Side-chain changes in a minibinder for a Ruminococcus PemK-like protein

A surface that mixes hydrophobic and polar groups poses a double problem. A binder gains by shielding the hydrophobic ones from water, but each polar group it covers along the way loses its solvent partners and needs a replacement. The site considered here, on a PemK-like protein from Ruminococcus, is such a surface, with isoleucines and leucines lying among amides, charged side chains and exposed backbone.

The target sequence, which may be one domain of the protein, is: MKKRRLHLYTLDVKYVRDLANADNRVMSVSPQQHKENRPFVGIIIIMKQHNYCIPMTSPKPKHNKMKNDLDFSKILDSNNCLIGALNFNNMIPVSNDVIQKLDIRPSSSDTPKEREYKELLNNQLDWCNDNIDNIIKKANKLYRLITQSPEKSINLTRRCCDFKKLEAVLERRLAKVQSNEYEPKEKAVAASAEIPVRHPAIIRRRKNTGRSR

The starting binder, 72 residues long, is: SFLDFLKSLGLTYEEYKKYPYNIRQNIQILKKFLSEEYKKKFAEEFRKLLEKGASNDEFYDLFEKYLYNEPD

Computed backbone of the complex, before any changes:
């Protein structure tokens, strides 16, 4: 295959809360803070073992003063304007039962605000796909640094999630879940993802403003 | 169904359960997100790896190939 692509996902709210309880550097997807539709870029294979997703945040004034680093990328449009950020330091492990693909396809039923938001997401994803090799490389390099040589950068280690701890949380979850390989689990996941809410207010609310890097 | 998908890969459920959880998760993720066309292509390549006794690294190369790919 000559063409590689990443996609946007939303994550199960309870799962991310369980991760955040284990490590407070996990970004919130709380519905109370209107973050349940926080987009994550994925799915990245780490060290040929783990599946990760990387949270994407809305552009903030502080991002203009930040420089790209191993754990952070600014997302810029074709005019070099800031349109978001990719927070590698907050990437989290995922499994089949906690991810849903985010539908960013234009629809004739979209309100103007929904259209505007989908346009932003599509531009952000285009940037990710134009930079896919670097994204995969940075995610893997950061993971290796944090898990194998954390003493080499105290600052990065302090900012990054404890990846091994999060992987342990996921592994315990998977051990408790009966076979996700059977129809009941597959049907339940599909039903919860299809059209949970088409309400514009949820999509256009101030998610991406509560907490960020 | 998932069992039908495993059959298309050349696996019984019992054989599938013997894999490490990471491999089982990638099989589940690809079943969930690949188009039917790409599921068929993936299954063909998976069966070839099974037939030759491929290493886990070779299976992960296959997972990466299809995980970063989507139909037009």
């Amino acid at each position: 295959m000559k063409k590689r692509r990443l996609h946007l996902y939303t994550l199960d709210v309870k799962y991310v809360r369980d991760l955040a309880n284990a490590d407070n550097r996990v970004m919130s997807v709380s519905p109370q803070q209107h973050k349940e539709n926080r987009p994550f870029v994925g799915i990245i294979i780490i060290m040929k073992q783990h599946n990760y997703c990387i949270p994407m945040t809305s552009p903030k004034p502080k991002h203009n003063k930040m420089k790209n680093d191993l754990d952070f990328s600014k997302i810029l449009d074709s005019n070099n304007c800031l349109i978001g950020a990719l927070n590698f330091n907050n990437m989290i492990p995922v499994s089949n039962d906690v991810i849903q693909k985010l539908d960013i396809r234009p629809s004739s039923s979209d309100t103007p605000k929904e259209r505007e938001y989908k346009e932003l997401l599509n531009n952000q994803l285009d940037w990710c796909n134009d930079n896919i090799d670097n994204i995969i490389k940075k995610a893997n390099k950061l993971y290796r640094l944090i898990t194998q040589s954390p003493e080499k950068s105290i600052n990065l280690t302090r900012r990054c999630c404890d990846f091994k701890k999060l992987e342990a949380v996921l592994e315990r979850r998977l051990a408790k879940v009966q076979s996700n390989e059977y129809e009941p689990k597959e049907k339940a996941v599909a039903a919860s993802a299809e059209i949970p809410v088409r309400h514009p207010a949820i999509i256009r609310r101030r998610k991406n403003t509560g907490r960020s890097r | 169904s998932f069992l039908d998908f495993l059959k298309s890969l050349g696996l019984t459920y019992e054989e599938y359960k013997k894999y490490p959880y990471n491999i089982r998760q990638n099989i589940q993720i690809l079943k969930k997100f690949l188009s039917e066309e790409y599921k068929k292509k993936f299954a063909e390549e998976f069966r070839k790896l099974l037939e030759k006794g491929a290493s886990n690294d070779e299976f992960y190369d296959l997972f990466e190939k299809y995980l970063y790919n989507e139909p037009d």

All structures and binding effects described here are computed, and would need experiments to confirm them.

The starting binder meets the target mainly through its third and fifth helices. Each variant is made from the working design, meaning the best binder so far, and is compared with it. Mutations are always in the binder.

Introduced into the starting binder, Lys32→Val gives a predicted affinity that is severely compromised. Lys32, on the third helix, lies against target Asn96 and hydrogen-bonds to the backbone of target Asn96 and Ile99. Valine is short and has no side-chain donor, so losing those bonds is a plausible cause, although the variant cannot be placed reliably on the target. The starting sequence remains the working design.

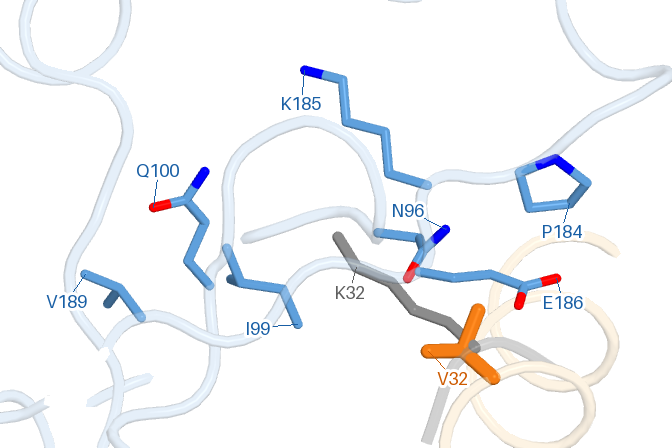
Lys32→Val near target Asn96, Ile99 and Gln100, with the old side chain gray, the new one orange and target residues blue. In every panel, a dashed line is a polar contact in that particular model; the text counts only contacts that most of the models share.

The Tyr38→Leu/Leu67→Pro change is predicted to hurt binding badly. In the working design, Tyr38 on the fourth helix touches target Met1, and Leu67 on the fifth covers target Ile43 and Ile45. The variant yields no dependable complex and is dropped. Proline lacks the backbone NH that a helix needs, which makes it the natural suspect, but the two mutations are not tested separately.

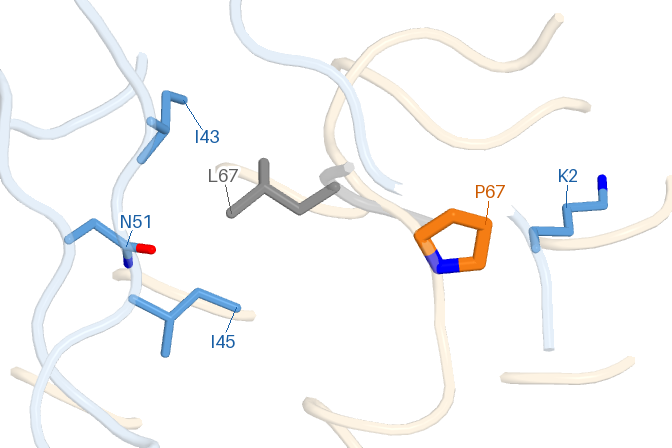
Leu67→Pro beside target Ile43, Ile45 and Asn51.

If Tyr21→Asn/Lys32→Leu is introduced, binding is expected to weaken. Tyr21, on the third helix, rests against target Glu171 and Leu174; asparagine keeps the leucine contact and hydrogen-bonds to the glutamate. Binder Leu32, however, only grazes target Asn96, Pro200 and Ile203, and the lysine's backbone bonds are gone. New hydrogen bonds from binder Tyr60 and Tyr68 apparently do not compensate. This fits a need for a donor at position 32, and neither mutation is kept.

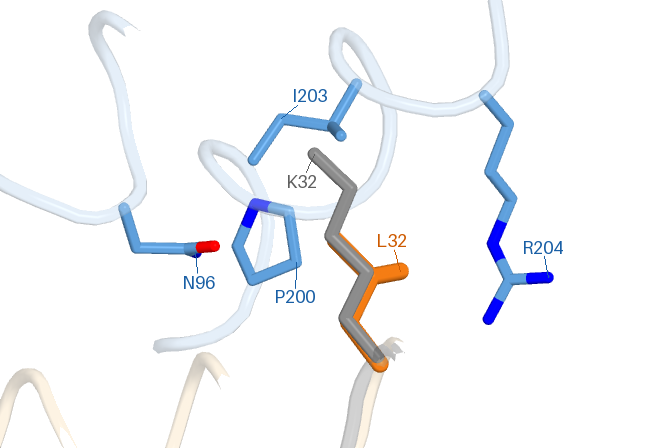
Lys32→Leu near target Asn96, Pro200 and Ile203, with the old binder overlaid on the new pose.

With the Tyr21→Phe/Arg24→Lys variant, the prediction is that it binds worse. Phe21 retains the contacts with target Glu171 and Leu174, while Lys24, on the same helix, brushes target Gln178 where the arginine has no steady partner. The binder shifts, bringing its Asn69 against target Lys2. No lost contact clearly explains the decline, and the working design stands.

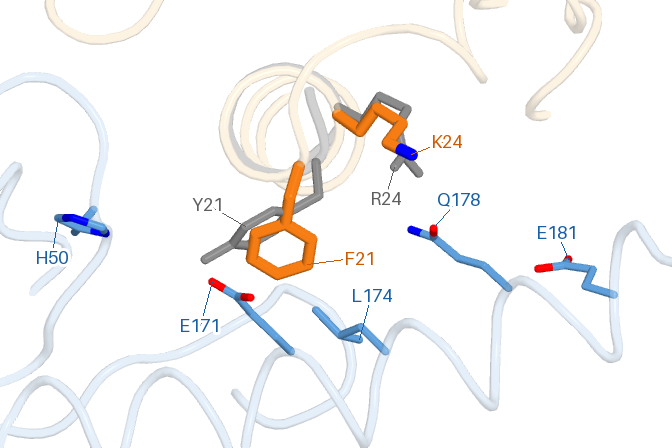
Tyr21→Phe/Arg24→Lys with target Glu171, Leu174 and Gln178.

Introducing Lys31→Glu/Glu51→Lys gives a lower computed affinity, so the pair is set aside. These positions, on the third and fourth helices, have no lasting contact with the target before or after. The binder does move, but direct contacts do not account for the result. Charge reversals can act indirectly, for instance through helix stability or longer-range electrostatics.

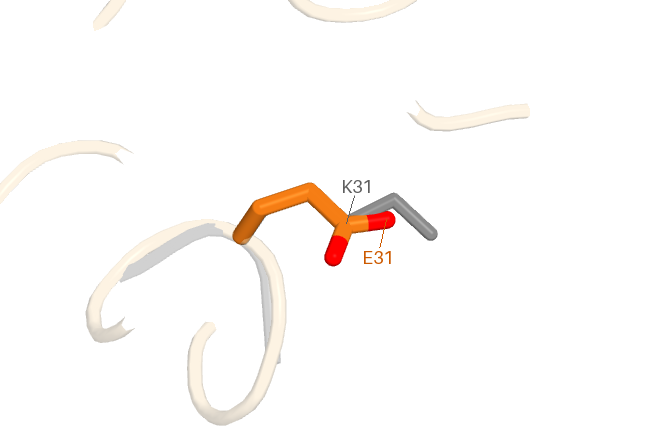
Lys31→Glu, with the old binder overlaid on the new pose and no target residue close enough to draw.

The Tyr68→Phe change greatly hurts predicted binding. Tyr68, on the fifth helix, nestles against target Arg4, Leu6 and Ile136, pairs its backbone with that of target Arg5, and hydrogen-bonds to the backbone of target Ile45. Phenylalanine removes only the hydroxyl, yet no convincing bound structure remains. The likely lesson is that the hydroxyl helps fix the ring in place by bonding to target backbone. The tyrosine stays.

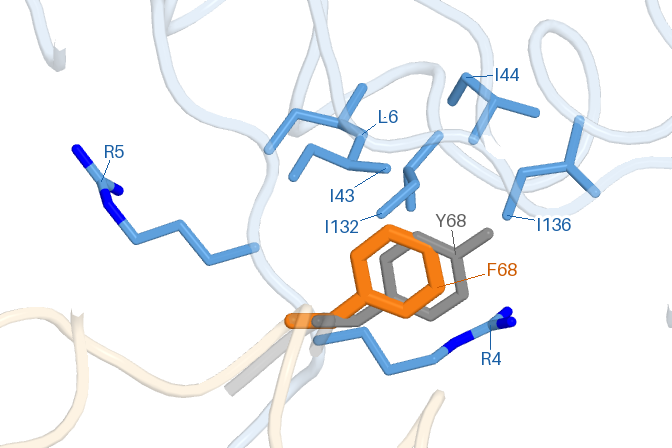
Tyr68→Phe among target Arg4, Arg5, Leu6 and Ile136.

If Phe2→Ile/Glu64→Ile is introduced, modelled binding weakens. On the first helix, position 2 loses a faint contact with target Tyr182. On the fifth, Ile64 lies against target Ile45 as the glutamate does, and binder Tyr68 gains contact with target Ile43, including a bond to its backbone. These contacts offer little explanation for the loss, and both mutations are discarded.

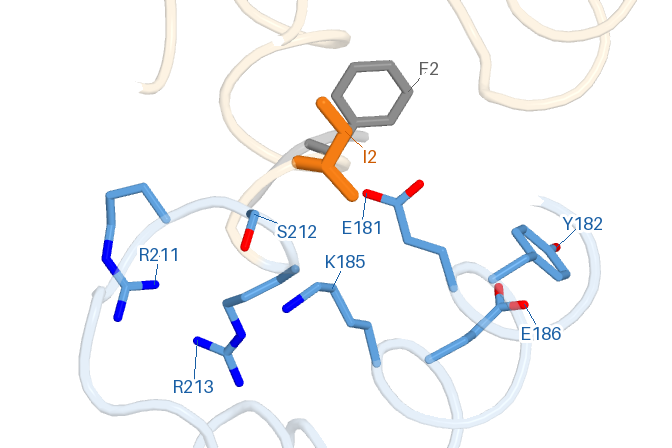
Phe2→Ile near target Glu181, Tyr182 and Lys185.

For the Ile29→Thr/Asn69→Asp variant, predicted binding is far worse. Ile29, on the third helix, fits among target Ile43, Asn51 and Asn96, while Asn69 on the fifth touches target Met1. Threonine offers less hydrophobic surface and aspartate adds a negative charge. Either could be responsible, and there is no trustworthy complex to inspect. The working design is unchanged.

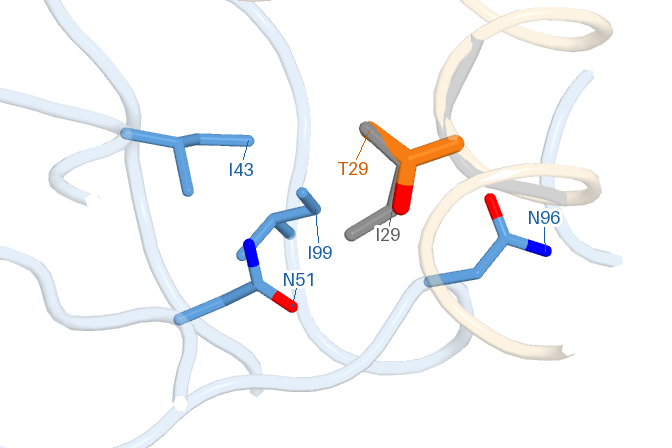
Ile29→Thr among target Ile43, Asn51, Asn96 and Ile99, with the variant overlaid on the earlier pose.

Introduced alone, Tyr13→Asn gives a predicted affinity that is roughly conserved. Tyr13, on the second helix, leans against target Tyr182; asparagine finds no steady partner, and the binder shifts. This aromatic contact therefore seems dispensable in the starting design. With no clear gain, the mutation is not adopted.

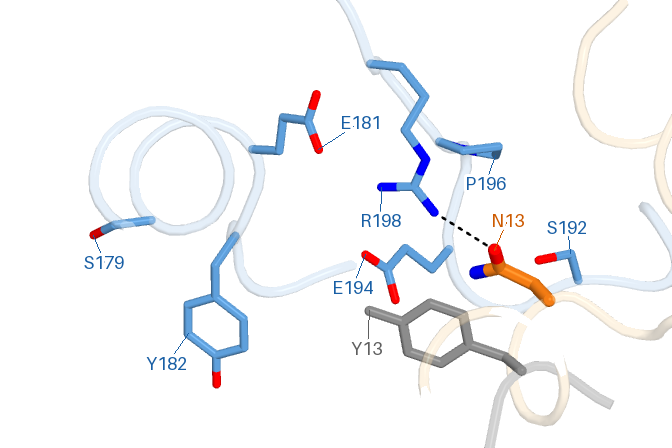
Tyr13→Asn near target Ser179, Glu181 and Tyr182.

The Gln25→Lys change greatly helps predicted binding. Gln25, on the third helix, touches target Ser95 and Leu174. Lysine preserves both contacts and adds hydrogen bonds to target Asn51 and the backbone of target Gln49, probably because its longer chain carries a charged donor within reach of them. As the binder resettles, its Ile29 trades target Ile43 for Ser95, its Phe33 picks up target Ile43, and its Tyr68 leaves target Leu6. This variant becomes the working design.

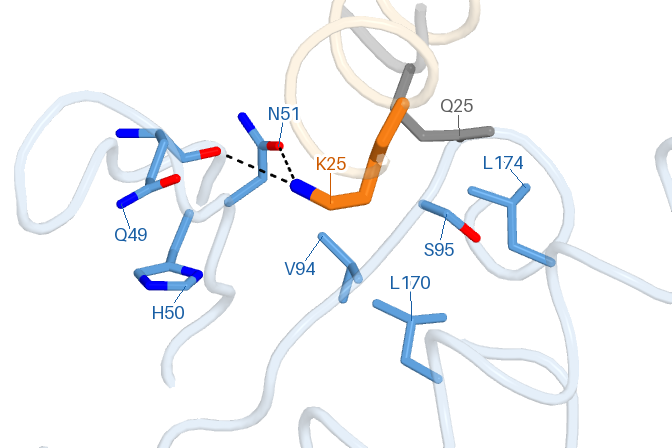
Gln25→Lys with target Gln49, Asn51, Ser95 and Leu174.

If Glu51→Lys/Asp72→Asn is added, binding is expected to improve. Binder position 51 still makes no steady target contact. At the binder's C-terminus, Asp72 forms a salt bridge with target Arg5, whereas Asn72 makes a backbone hydrogen bond with target Lys101. That exchange may help, as may the more positive overall charge, but neither mutation is isolated. Both join Lys25 in the working design.

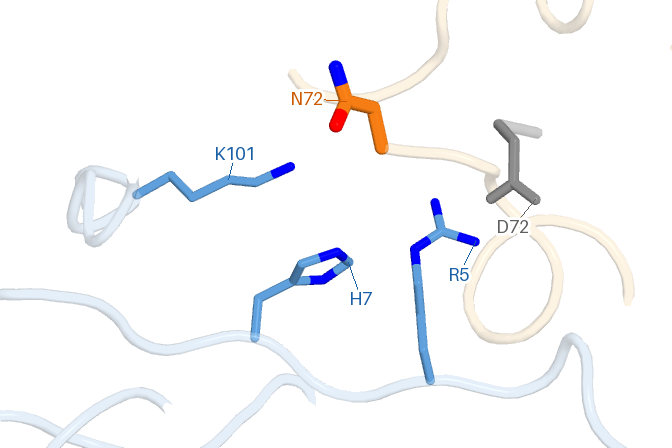
Asp72→Asn near target Arg5, His7 and Lys101, with the old binder overlaid on the new pose.

As for the Lys25→Asp variant, it is predicted to bind worse. Aspartate stays against target Ser95 and engages target Asn96, but loses the lysine's bonds to target Gln49 and Asn51. The binder shifts, and its Asn22 and Asn26 also give up contacts with target Gln49, though Asn22 gains a bond to that residue's backbone. A short carboxylate seems a poor substitute for a long donor here, so Lys25 is retained.

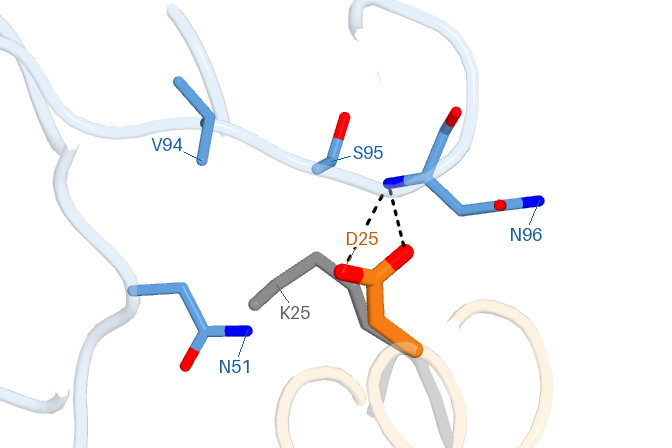
Lys25→Asp near target Asn51, Ser95 and Asn96, with the old binder overlaid on the new pose.

Introduced into the working design, Glu64→Leu sharply reduces the computed affinity. Binder Glu64 lies against target Ile45, so leucine might look like a natural match, yet the variant has no well-defined binding position and is rejected. Isoleucine here was also part of a losing variant. Perhaps glutamate suits this spot because its methylenes can touch the target while its carboxylate stays in water, though the contacts do not establish this.

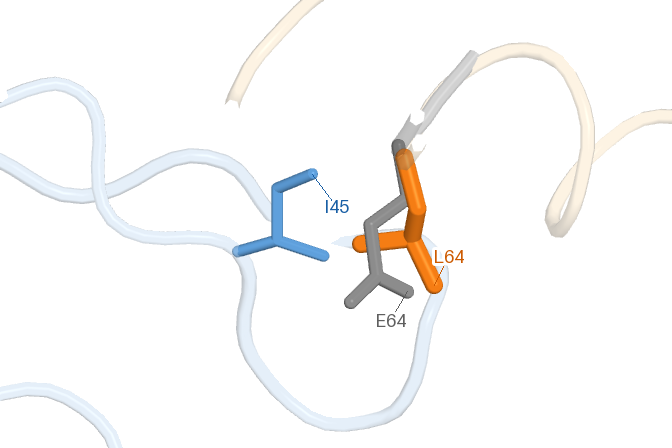
Glu64→Leu beside target Ile45, with the variant overlaid on the earlier pose.

The Phe33→Leu change is predicted to hurt binding severely. Phe33, on the third helix, spans target Tyr9, Ile43, Ile99 and Lys101, a largely hydrophobic patch built mostly from strands. With leucine, the modelled complex becomes unreliable. Hydrophobicity alone appears insufficient, and the patch probably needs the breadth of a flat ring. Phe33 is kept.

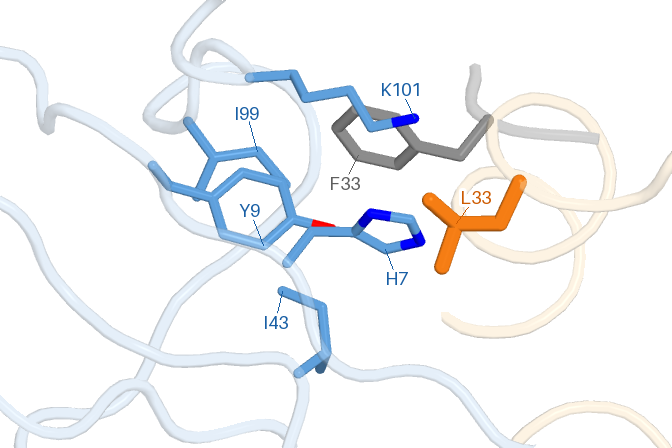
Phe33→Leu among target Tyr9, Ile43, Ile99 and Lys101.

If Tyr13→Trp/Asp61→Trp is introduced, binding is expected to weaken drastically. Binder Tyr13 contacts target Tyr182, and Asp61 on the fifth helix forms a salt bridge with target Lys48. Tryptophan cannot replace that charge pairing. Still, the earlier tolerance of a small residue at position 13 says little about a larger one, so either mutation could contribute. No credible arrangement emerges, and neither is carried forward.

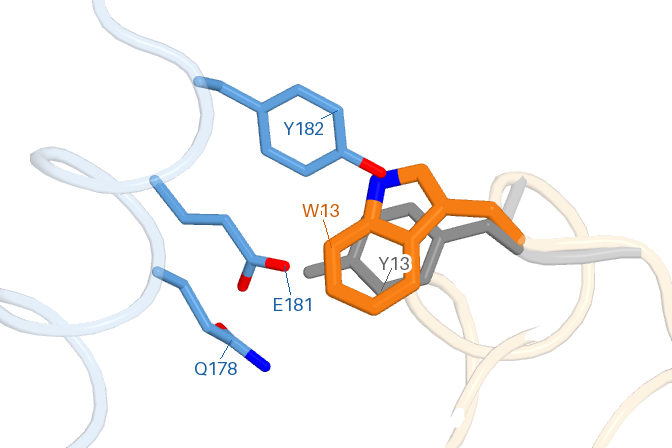
Tyr13→Trp near target Gln178, Glu181 and Tyr182, with the variant overlaid on the earlier pose.

With the Lys17→Leu/Gln28→Arg variant, the prediction is that it binds better. Arg28, on the third helix, keeps the glutamine's contact with target Asn96, extends to target Leu174 and forms a salt bridge with target Glu181. Leu17, on the second helix, just skims target Gln178, where the lysine has no steady contact. The arginine offers the more obvious explanation, but the gain belongs to the pair, and both enter the working design.

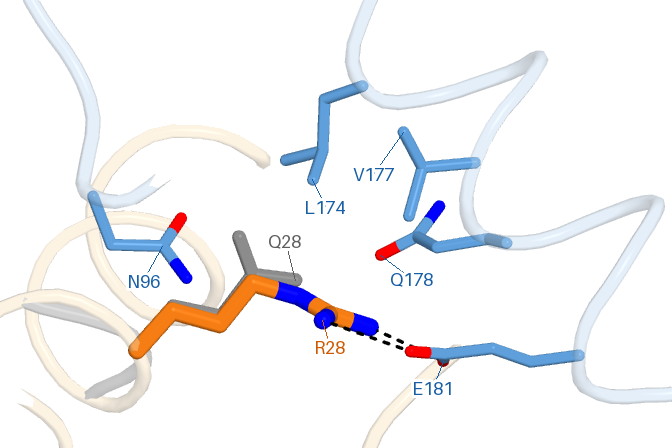
Gln28→Arg with target Asn96, Leu174 and Glu181, with the old binder overlaid on the new pose.

Introducing Lys18→Trp/Arg28→Lys gives a much lower predicted affinity. Lysine at position 28 keeps the charge but lacks the reach and broad guanidinium group that may let arginine link target Asn96, Leu174 and Glu181. Lys18, on the second helix, has no steady target partner, though a bulky ring there could cause its own trouble. The bound structure is too uncertain to tell, and the variant is dropped.

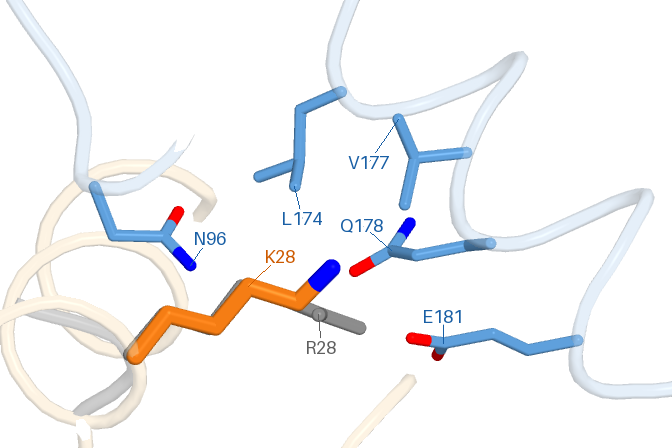
Arg28→Lys near target Asn96, Leu174 and Glu181, with the variant overlaid on the earlier pose.

The Phe33→Ile/Gly53→Gln change badly hurts modelled binding, leaving no reliable complex. Isoleucine removes the ring that covers target Tyr9, Ile43, Ile99 and Lys101, echoing the leucine result. Binder Gly53 lies in a loop with no steady target contact, but replacing it could restrict the turn, so position 33 cannot take all the blame. Neither mutation is kept.

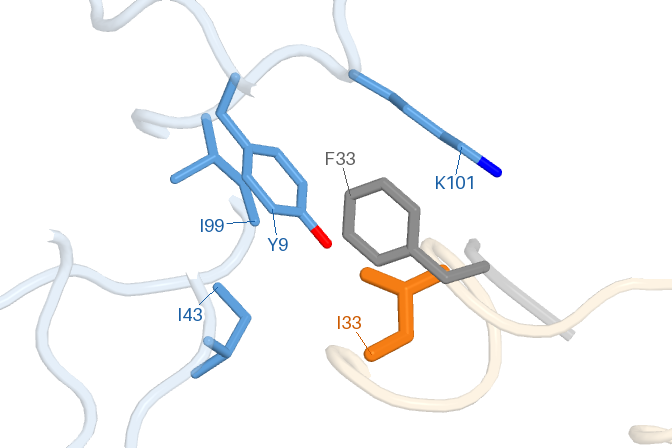
Phe33→Ile among target Tyr9, Ile43, Ile99 and Lys101.

The best design overall carries Lys17→Leu/Gln25→Lys/Gln28→Arg/Glu51→Lys/Asp72→Asn. It is predicted to bind far better than the start, and its interface is modelled with confidence.

Its sequence is: SFLDFLKSLGLTYEEYLKYPYNIRKNIRILKKFLSEEYKKKFAEEFRKLLKKGASNDEFYDLFEKYLYNEPN

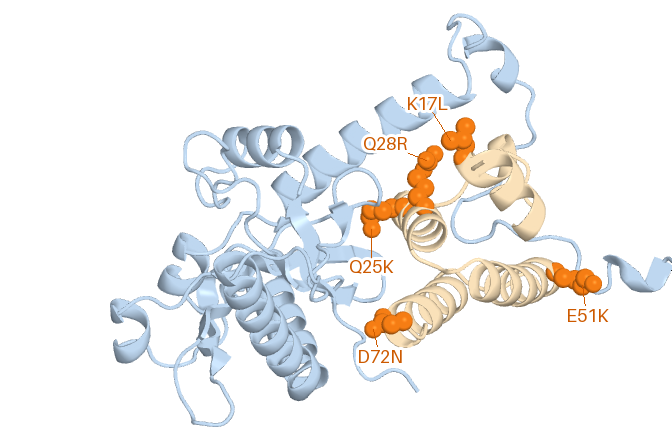
The whole final complex, with the target pale blue, the binder pale orange and the side chains that differ from the start as orange spheres.

Against this target, the predictions favor long, positively charged donors along the binder's third helix. Lys25, the best-supported improvement, reaches target Asn51 and the backbone of Gln49, while Lys32 holds the backbone of target Asn96 and Ile99. Arg28 pairs with target Glu181, although its evidence comes only from double mutations. Beside these, the favored residues are an aromatic Phe33 over the patch around target Tyr9 and Ile99 and, less certainly, a hydrophobic Ile29.

On the fifth helix, the predictions favor Tyr68 with its hydroxyl intact and glutamate at position 64. Paired mutations also suggest keeping Leu67 against target Ile43 and Ile45, and Asp61 opposite target Lys48. The changes to avoid are removing donors that reach target backbone, putting an acid at position 25, replacing the ring at 33 with an aliphatic side chain, making 64 hydrophobic merely because it touches an isoleucine, and probably placing proline in an interface helix.